Substitutions in a minibinder against a UrcA family protein

The target is a UrcA family protein from the Rhizobium/Agrobacterium group.

Target sequence: MKTMVTIALGVSRLKLKPMMLPVVGFGVAFMAANAQADQLHFNLRLTVHDYARLVASSRACDTPLVPEGLKQSILDVIRMDANLDDEAIAKTMDAAVRKQRRGMPGCSRATIEVARANLNRDLTALKYSVDNQ

Starting minibinder: DKKDEILDLFFELDDLVFSNPADHIKEIAKEFERLQKKIKDLEKSSSSPSPKSFVRPMRPRIEKLIADLQKLLEAEKKEEEE

Predicted starting complex, target first:
């Protein structure tokens, strides 16, 4: 039933109707700007979460599985956007690591690999979001 | 706001999936249904394209989490059968 799981889990059959009229003028430009802000917010929250999972899960294994300078490289991307508070985000990243470490059940290589893959995806999306602000 | 509530729920669900998911399987199933409902409600309540820009990137992340759950449960089942 592998196909049914994918369908059942909120795959909206978005009927992309051409009747989403070409709204001209101000409304279209305003919606595009809001969509870009939503994407930045979404990608930033994902990045913080997956960063914290990678760091916490790596510490639970007592191995140096976190790339050196990872936090700094994420903050460098964040600093490219003058509207983002990199100091506040850095504190949030540290707090998220502590929270996830306290809740970590133990060493799991599956958790590390999932967090690494998701973080790499998040960073690509974050860089795109920052570049398009 | 509703988008932040959906993200909060997704992260709670993600934490459950990676914290001995077999012990929480009924709760995980209920939370997936709850997440799906919140996304549907967001899509229904909006007359703007903003929900689509949020739902579109969320869908593959939810599908990935479901795949990871199935993989972890299969691994736990094989371990128990030994």

All structures and binding effects here are computed rather than measured, so they may be mistaken.

1. As a result of S50E, V55L, P57R and K64Q, predicted affinity is gained. On the binder's third helix, Glu50 hydrogen-bonds to target Asn34, Arg57 reaches target Gln39 as well as Phe42, and Leu55 stays off the interface. Gln64 rests against target Arg121, plausibly an easier neighbour for an amide than for lysine. No single substitution can be credited, but all four carry forward as the current lead.

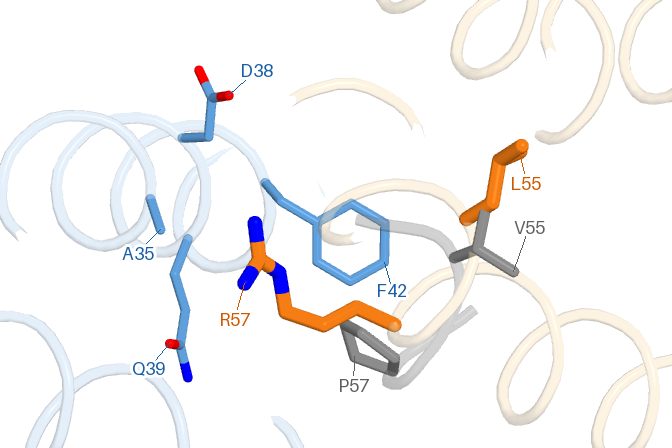
P57R and V55L with target Asp38, Gln39 and Phe42; old side chains are gray, new ones orange and target residues blue. Only one of the repeated predictions is pictured each time, with dashes for its possible hydrogen bonds; some don't hold up in repeat predictions, and the text doesn't count them.

2. The D4E, R57Y, Q64M, L72M mutant is predicted to show weaker binding than the current lead. Tyr57 trades target Phe42 for Asn43 and Leu46, while the other three substitutions keep their partners. Binder Glu50 loses target Asn34, but the contacts single out no cause.

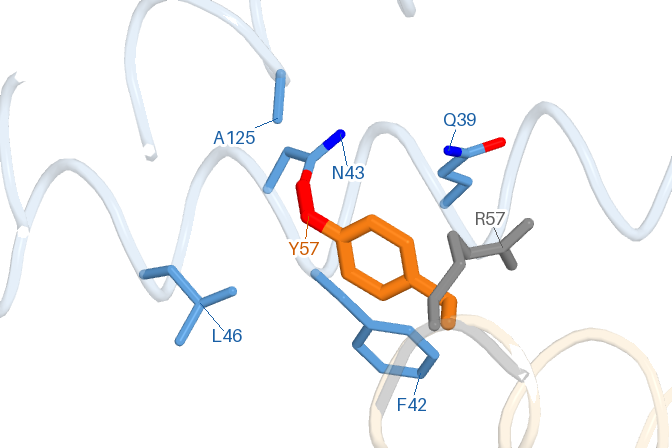
R57Y with target Gln39, Phe42, Asn43 and Leu46.

3. The F11E, D15Y, P49A, Q64H mutant shows much poorer predicted binding. On the first helix, Phe11 lies against target Arg45, Leu46 and His49, whereas Glu11 only pairs with Arg45. Tyr15 gives up a salt bridge to target Arg53, Ala49 makes no lasting contact, and His64 moves to target Val114. Both first-helix losses could matter.

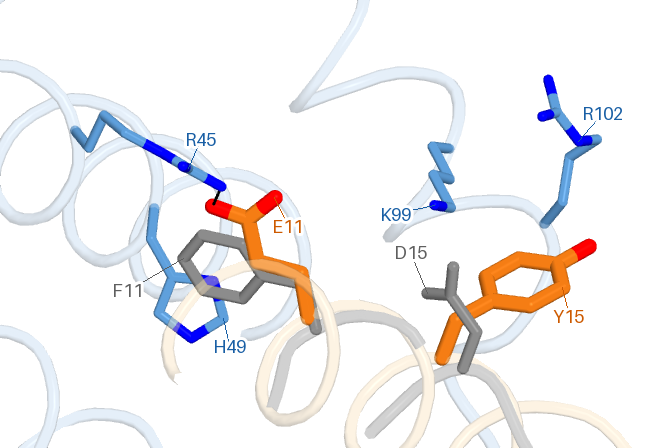
F11E and D15Y with target Arg45, His49 and Lys99.

4. With D4S, F11S, E50R and R57N, a great deal of predicted affinity is lost. No reliable bound structure emerges, so the new contacts are unknown. The replaced residues include two partners of target Arg45: Asp4, which supplies a salt bridge, and Phe11, which supplies packing.

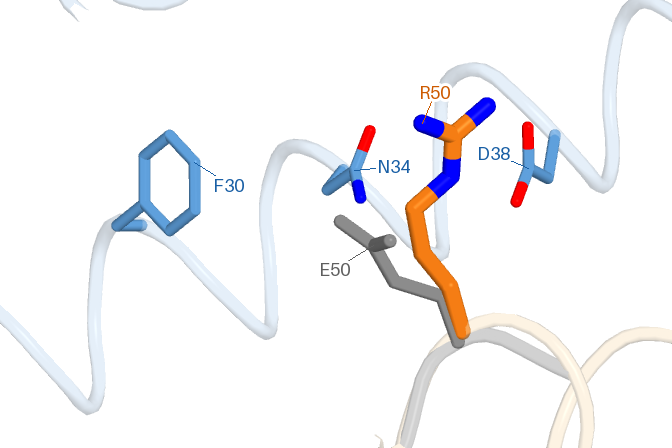
E50R overlaid on the lead's pose, with target Phe30, Asn34 and Asp38.

5. The L7M, F10W, F18H, L72T mutant is expected to show weaker binding than the current lead. Met7 adds target Leu46 and Trp10 reaches target His49. However, His18 keeps only target Arg53, dropping Thr111 and Val114, and Thr72 leaves target Ala110. Losing that nonpolar packing may outweigh the additions.

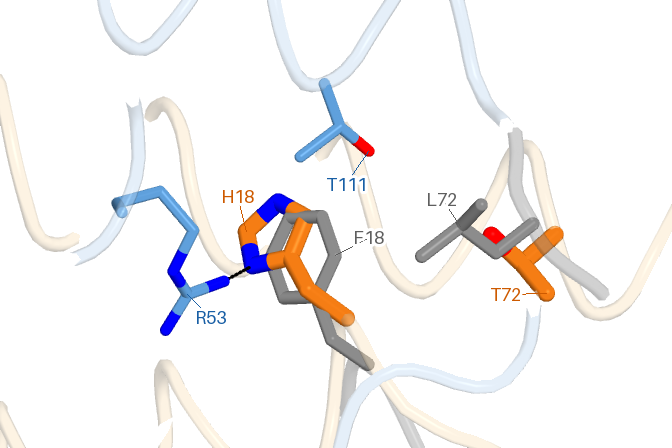
F18H and L72T with target Arg53 and Thr111.

6. The F11Y mutant shows far poorer modelled binding. The added hydroxyl comes with a hydrogen bond to the backbone of target Arg45, but the ring leaves target Leu46 and the binder shifts. This site probably accommodates a polar tip badly, even when it finds a partner.

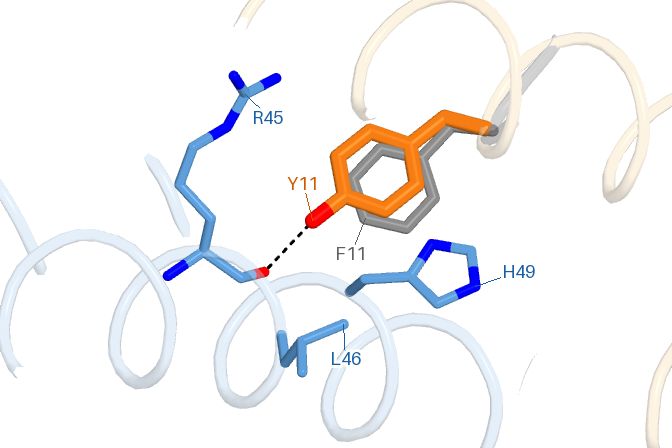
F11Y with target Arg45, Leu46 and His49.

7. As a result of D14Y, predicted affinity falls sharply. Asp14, on the first helix, bonds to target His49 and Arg53 but sits near the like-charged Asp50. Tyr14 instead hydrogen-bonds to target Asp50 and Asn118, while binder Asp4 and Leu7 lose target Arg45. The bulky ring seems to push the helix out of position.

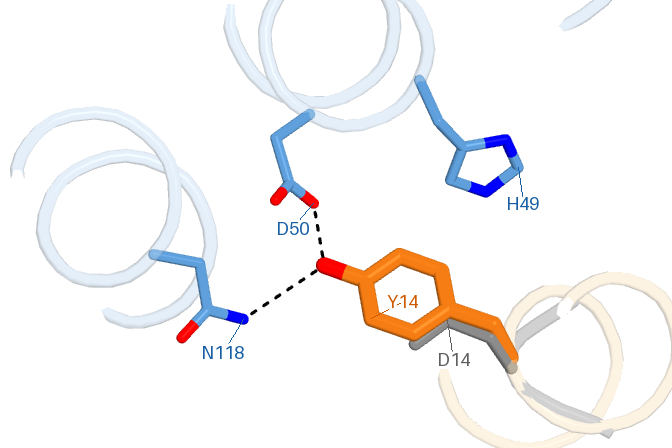
D14Y with target His49, Asp50 and Asn118.

8. The F11K mutant is predicted to bind far more weakly than the current lead. Lysine retains only target His49 from the phenylalanine's packing and puts a positive charge beside target Arg45. Repulsion likely adds to the cost of placing a polar group here.

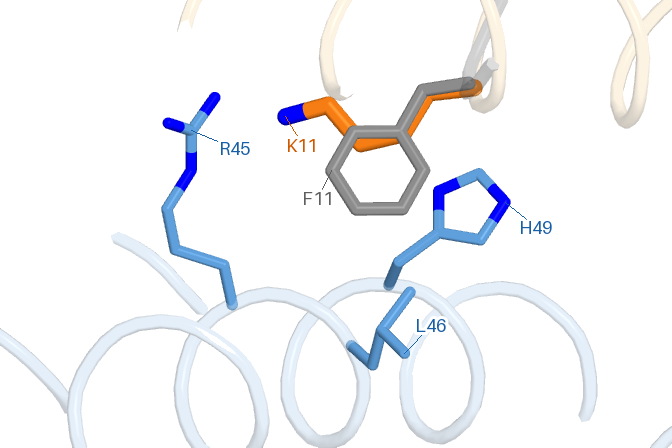
F11K with target Arg45, Leu46 and His49.

9. The Q64D mutant shows essentially unchanged predicted binding and is not kept. Gln64 leans on target Arg121, but the shorter Asp64 holds no contact, despite its complementary charge. That packing appears dispensable.

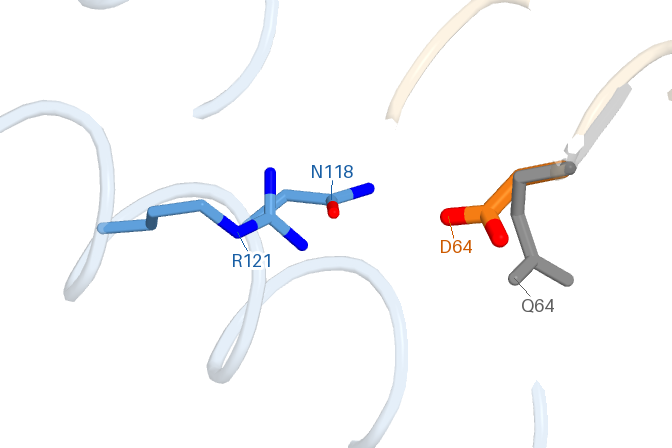
Q64D with target Asn118 and Arg121.

10. With D14S, a great deal of predicted affinity is gained. Serine swaps the salt bridge to target Arg53 for a hydrogen bond and loses His49, but removes the negative charge beside target Asp50. As the binder resettles, its Asp15 bonds to target Gln100. A small neutral side chain probably relieves repulsion without adding tyrosine's bulk. This mutant becomes the current lead.

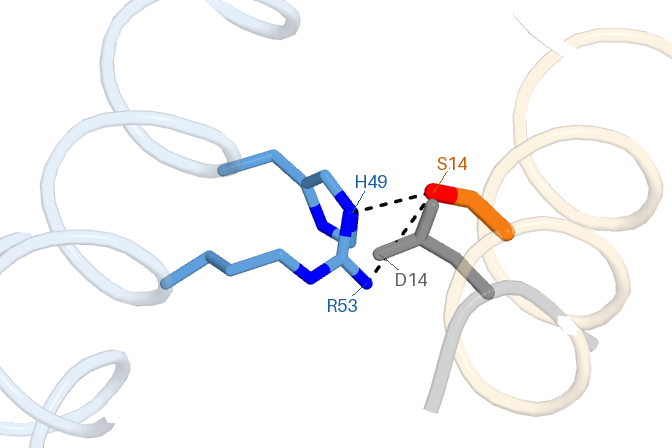
D14S with target His49 and Arg53.

11. The D1Q, L7M, F11V, K71R mutant is expected to show weaker binding than the current lead. Gln1 stays clear of the target, Met7 adds target Leu46, and Arg71 keeps target Val114. Val11 reaches only target His49, and binder Asp4 loses its bonds to target His41 and Arg45. Valine may be too short, though it is not tested alone.

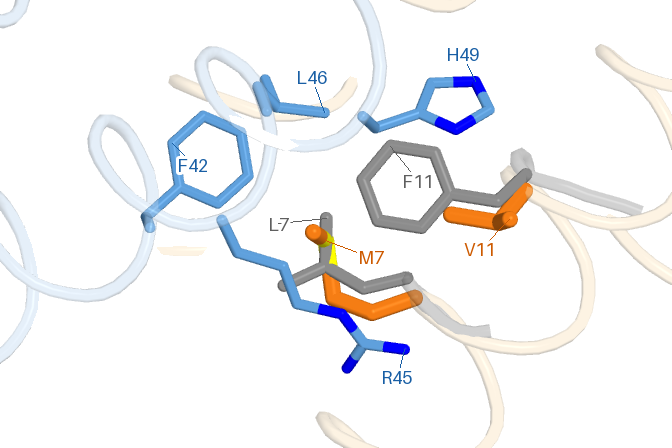
L7M and F11V with target Phe42, Arg45, Leu46 and His49.

12. The D68T mutant shows much poorer predicted binding. Asp68, on the third helix, lies against target Val114 and hydrogen-bonds to target Asn118. Threonine loses the bond and only grazes the valine, while binder Arg57 and Met58 come off target Phe42. The aspartate may hold this helix in register.

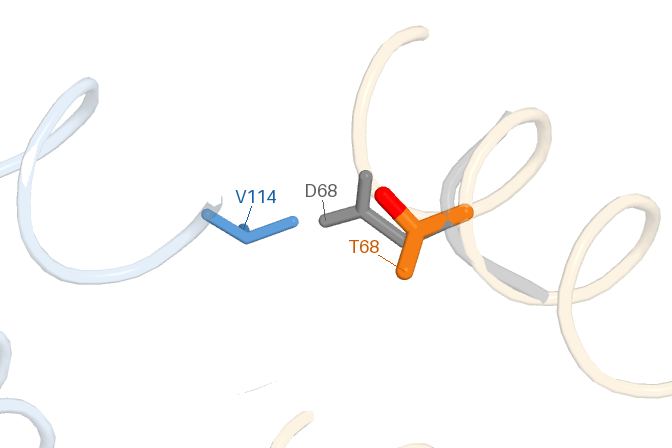
D68T with target Val114.

13. As a result of L72A, predicted affinity drops steeply. Leu72, late in the third helix, covers target Ala110, which alanine cannot reach, and the binder shifts. This small hydrophobic contact may be an anchor, though the leucine could also support the binder's own fold.

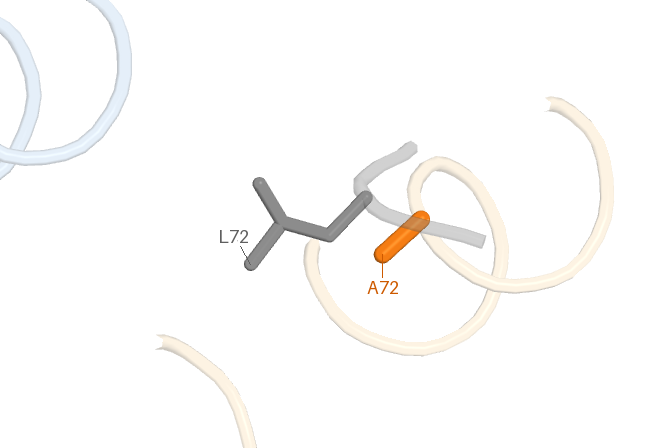
The L72A site on the binder.

14. The F11L mutant is predicted to bind on par with the current lead, which stays in place. Leu11 touches only target His49, while binder Phe10 picks up target Leu46. Set against tyrosine and lysine, this suggests that a sizeable nonpolar side chain matters more here than an aromatic ring.

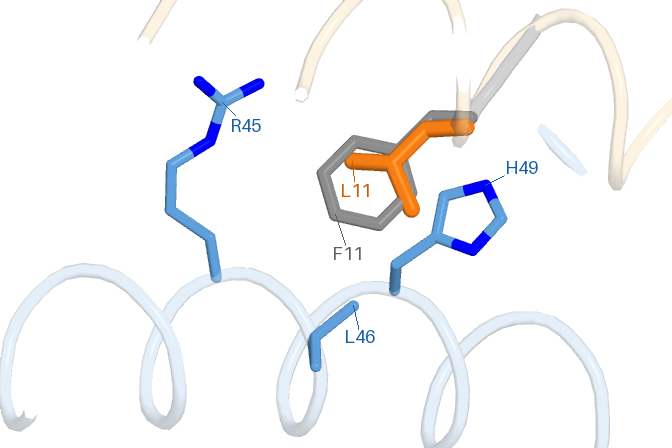
F11L with target Arg45, Leu46 and His49.

15. The D4H, F11L, S14E, R61V mutant shows far poorer modelled binding. His4 forfeits the salt bridge to target Arg45, Glu14 bonds to target His49 but restores a negative charge beside Asp50, and Val61 loses target Phe42. Leu11 again touches only His49 and is tolerated alone, so suspicion falls on the other three.

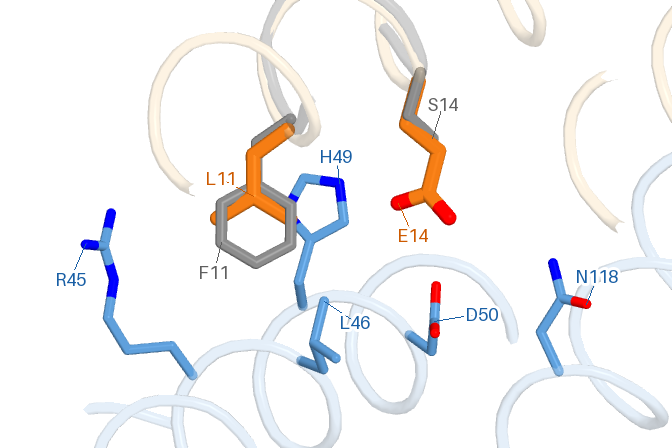
F11L and S14E with target Arg45, His49 and Asp50.

16. With L7Y, F18V, R57E and R61I, much predicted affinity is lost. The complex cannot be modelled reliably. In the current lead, Leu7, Arg57 and Arg61 all touch target Phe42, and Phe18 spans target Arg53, Thr111 and Val114, so two packing sites are altered at once.

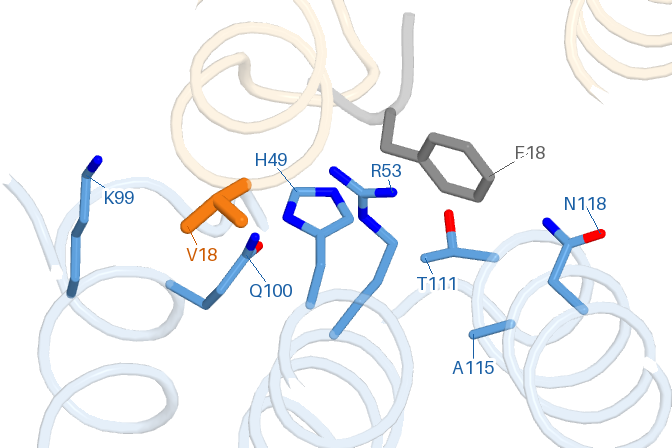
F18V overlaid on the lead's pose, with target Arg53, Thr111 and Ala115.

17. The S19A mutant is expected to bind about as well as the current lead and is not adopted. In the loop after the first helix, either side chain just brushes target Gly103 and Pro105, so the hydroxyl seems to contribute little.

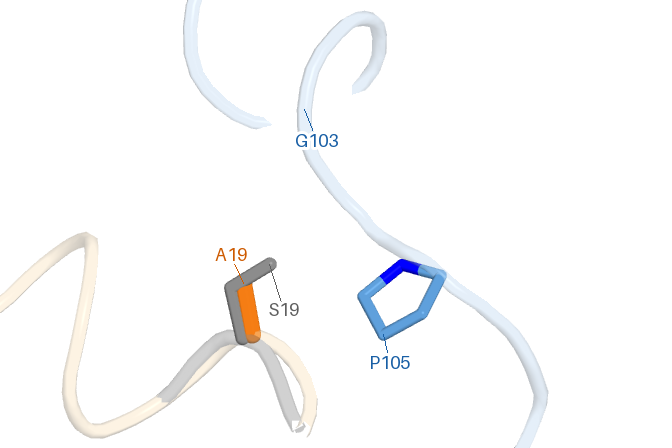
S19A with target Gly103 and Pro105.

18. The D68L mutant shows much poorer predicted binding. Leucine keeps the packing against target Val114 but cannot hydrogen-bond to target Asn118. Threonine loses the same bond, which suggests that the polar interaction is what matters here and that hydrophobic contact cannot replace it.

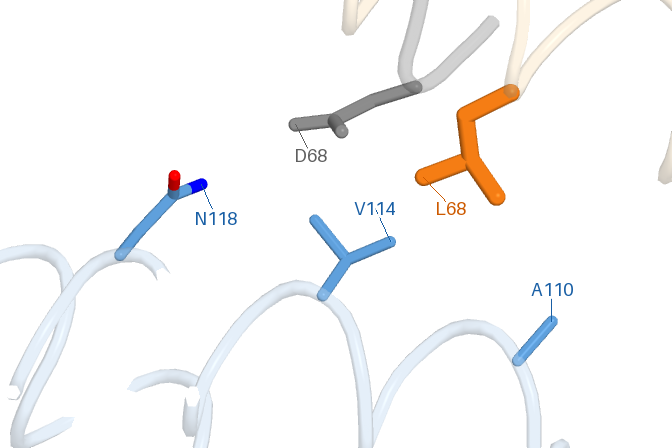
D68L with target Ala110, Val114 and Asn118.

19. As a result of D4H, S14E, N20Y and Q64K, predicted affinity falls a long way. His4 offers target Arg45 a hydrogen bond in place of a salt bridge, and Tyr20 keeps target Pro105. Glu14 sits near target Asp50, and Lys64 bonds to target Asn118 but lies beside Arg121. Those two like-charge pairings are plausible costs, though neither is isolated.

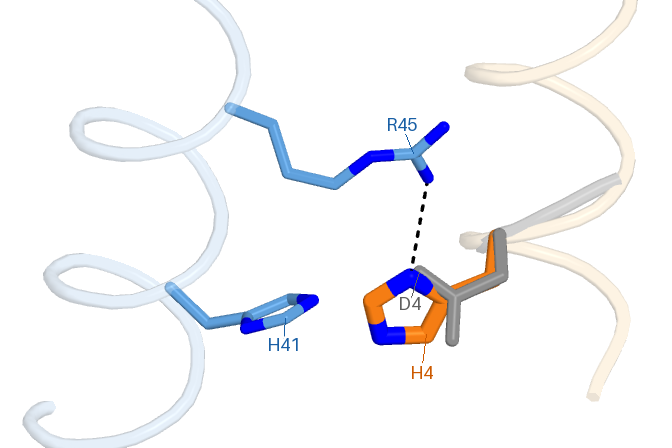
D4H with target His41 and Arg45.

The best design overall is mutant 10, which carries D14S, S50E, V55L, P57R and K64Q and is predicted to bind far better than the start.

Final sequence: DKKDEILDLFFELSDLVFSNPADHIKEIAKEFERLQKKIKDLEKSSSSPEPKSFLRRMRPRIEQLIADLQKLLEAEKKEEEE

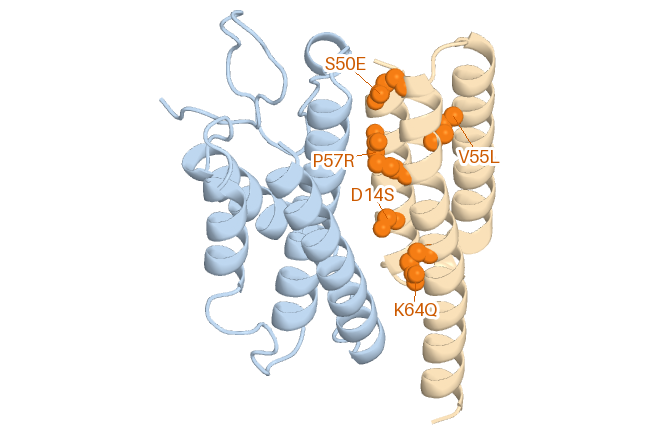
The final complex, with the target pale blue, the binder pale orange and side chains that differ from the start as orange spheres.

On the binder's first helix, the predictions favor a sizeable nonpolar residue, Phe or Leu, at position 11 against target His49, and a small neutral serine at 14 near target Arg53. The best design also keeps Asp4, Asp8 and Asp15 paired with target Arg45 and Arg53, Leu7 against target Phe42, and Phe18 against target Thr111 and Val114, though none of these is tested alone.

On the third helix, they favor Asp68 for its hydrogen bond to target Asn118 and Leu72 for reaching target Ala110. Binder Phe54, Arg57, Met58 and Arg61 surround target Phe42, while positions 19 and 64 each tolerate a smaller side chain. The changes to avoid, by these predictions, are polar or charged groups at 11, bulk or negative charge at 14, losing the hydrogen bond at 68, and trimming 72 to alanine.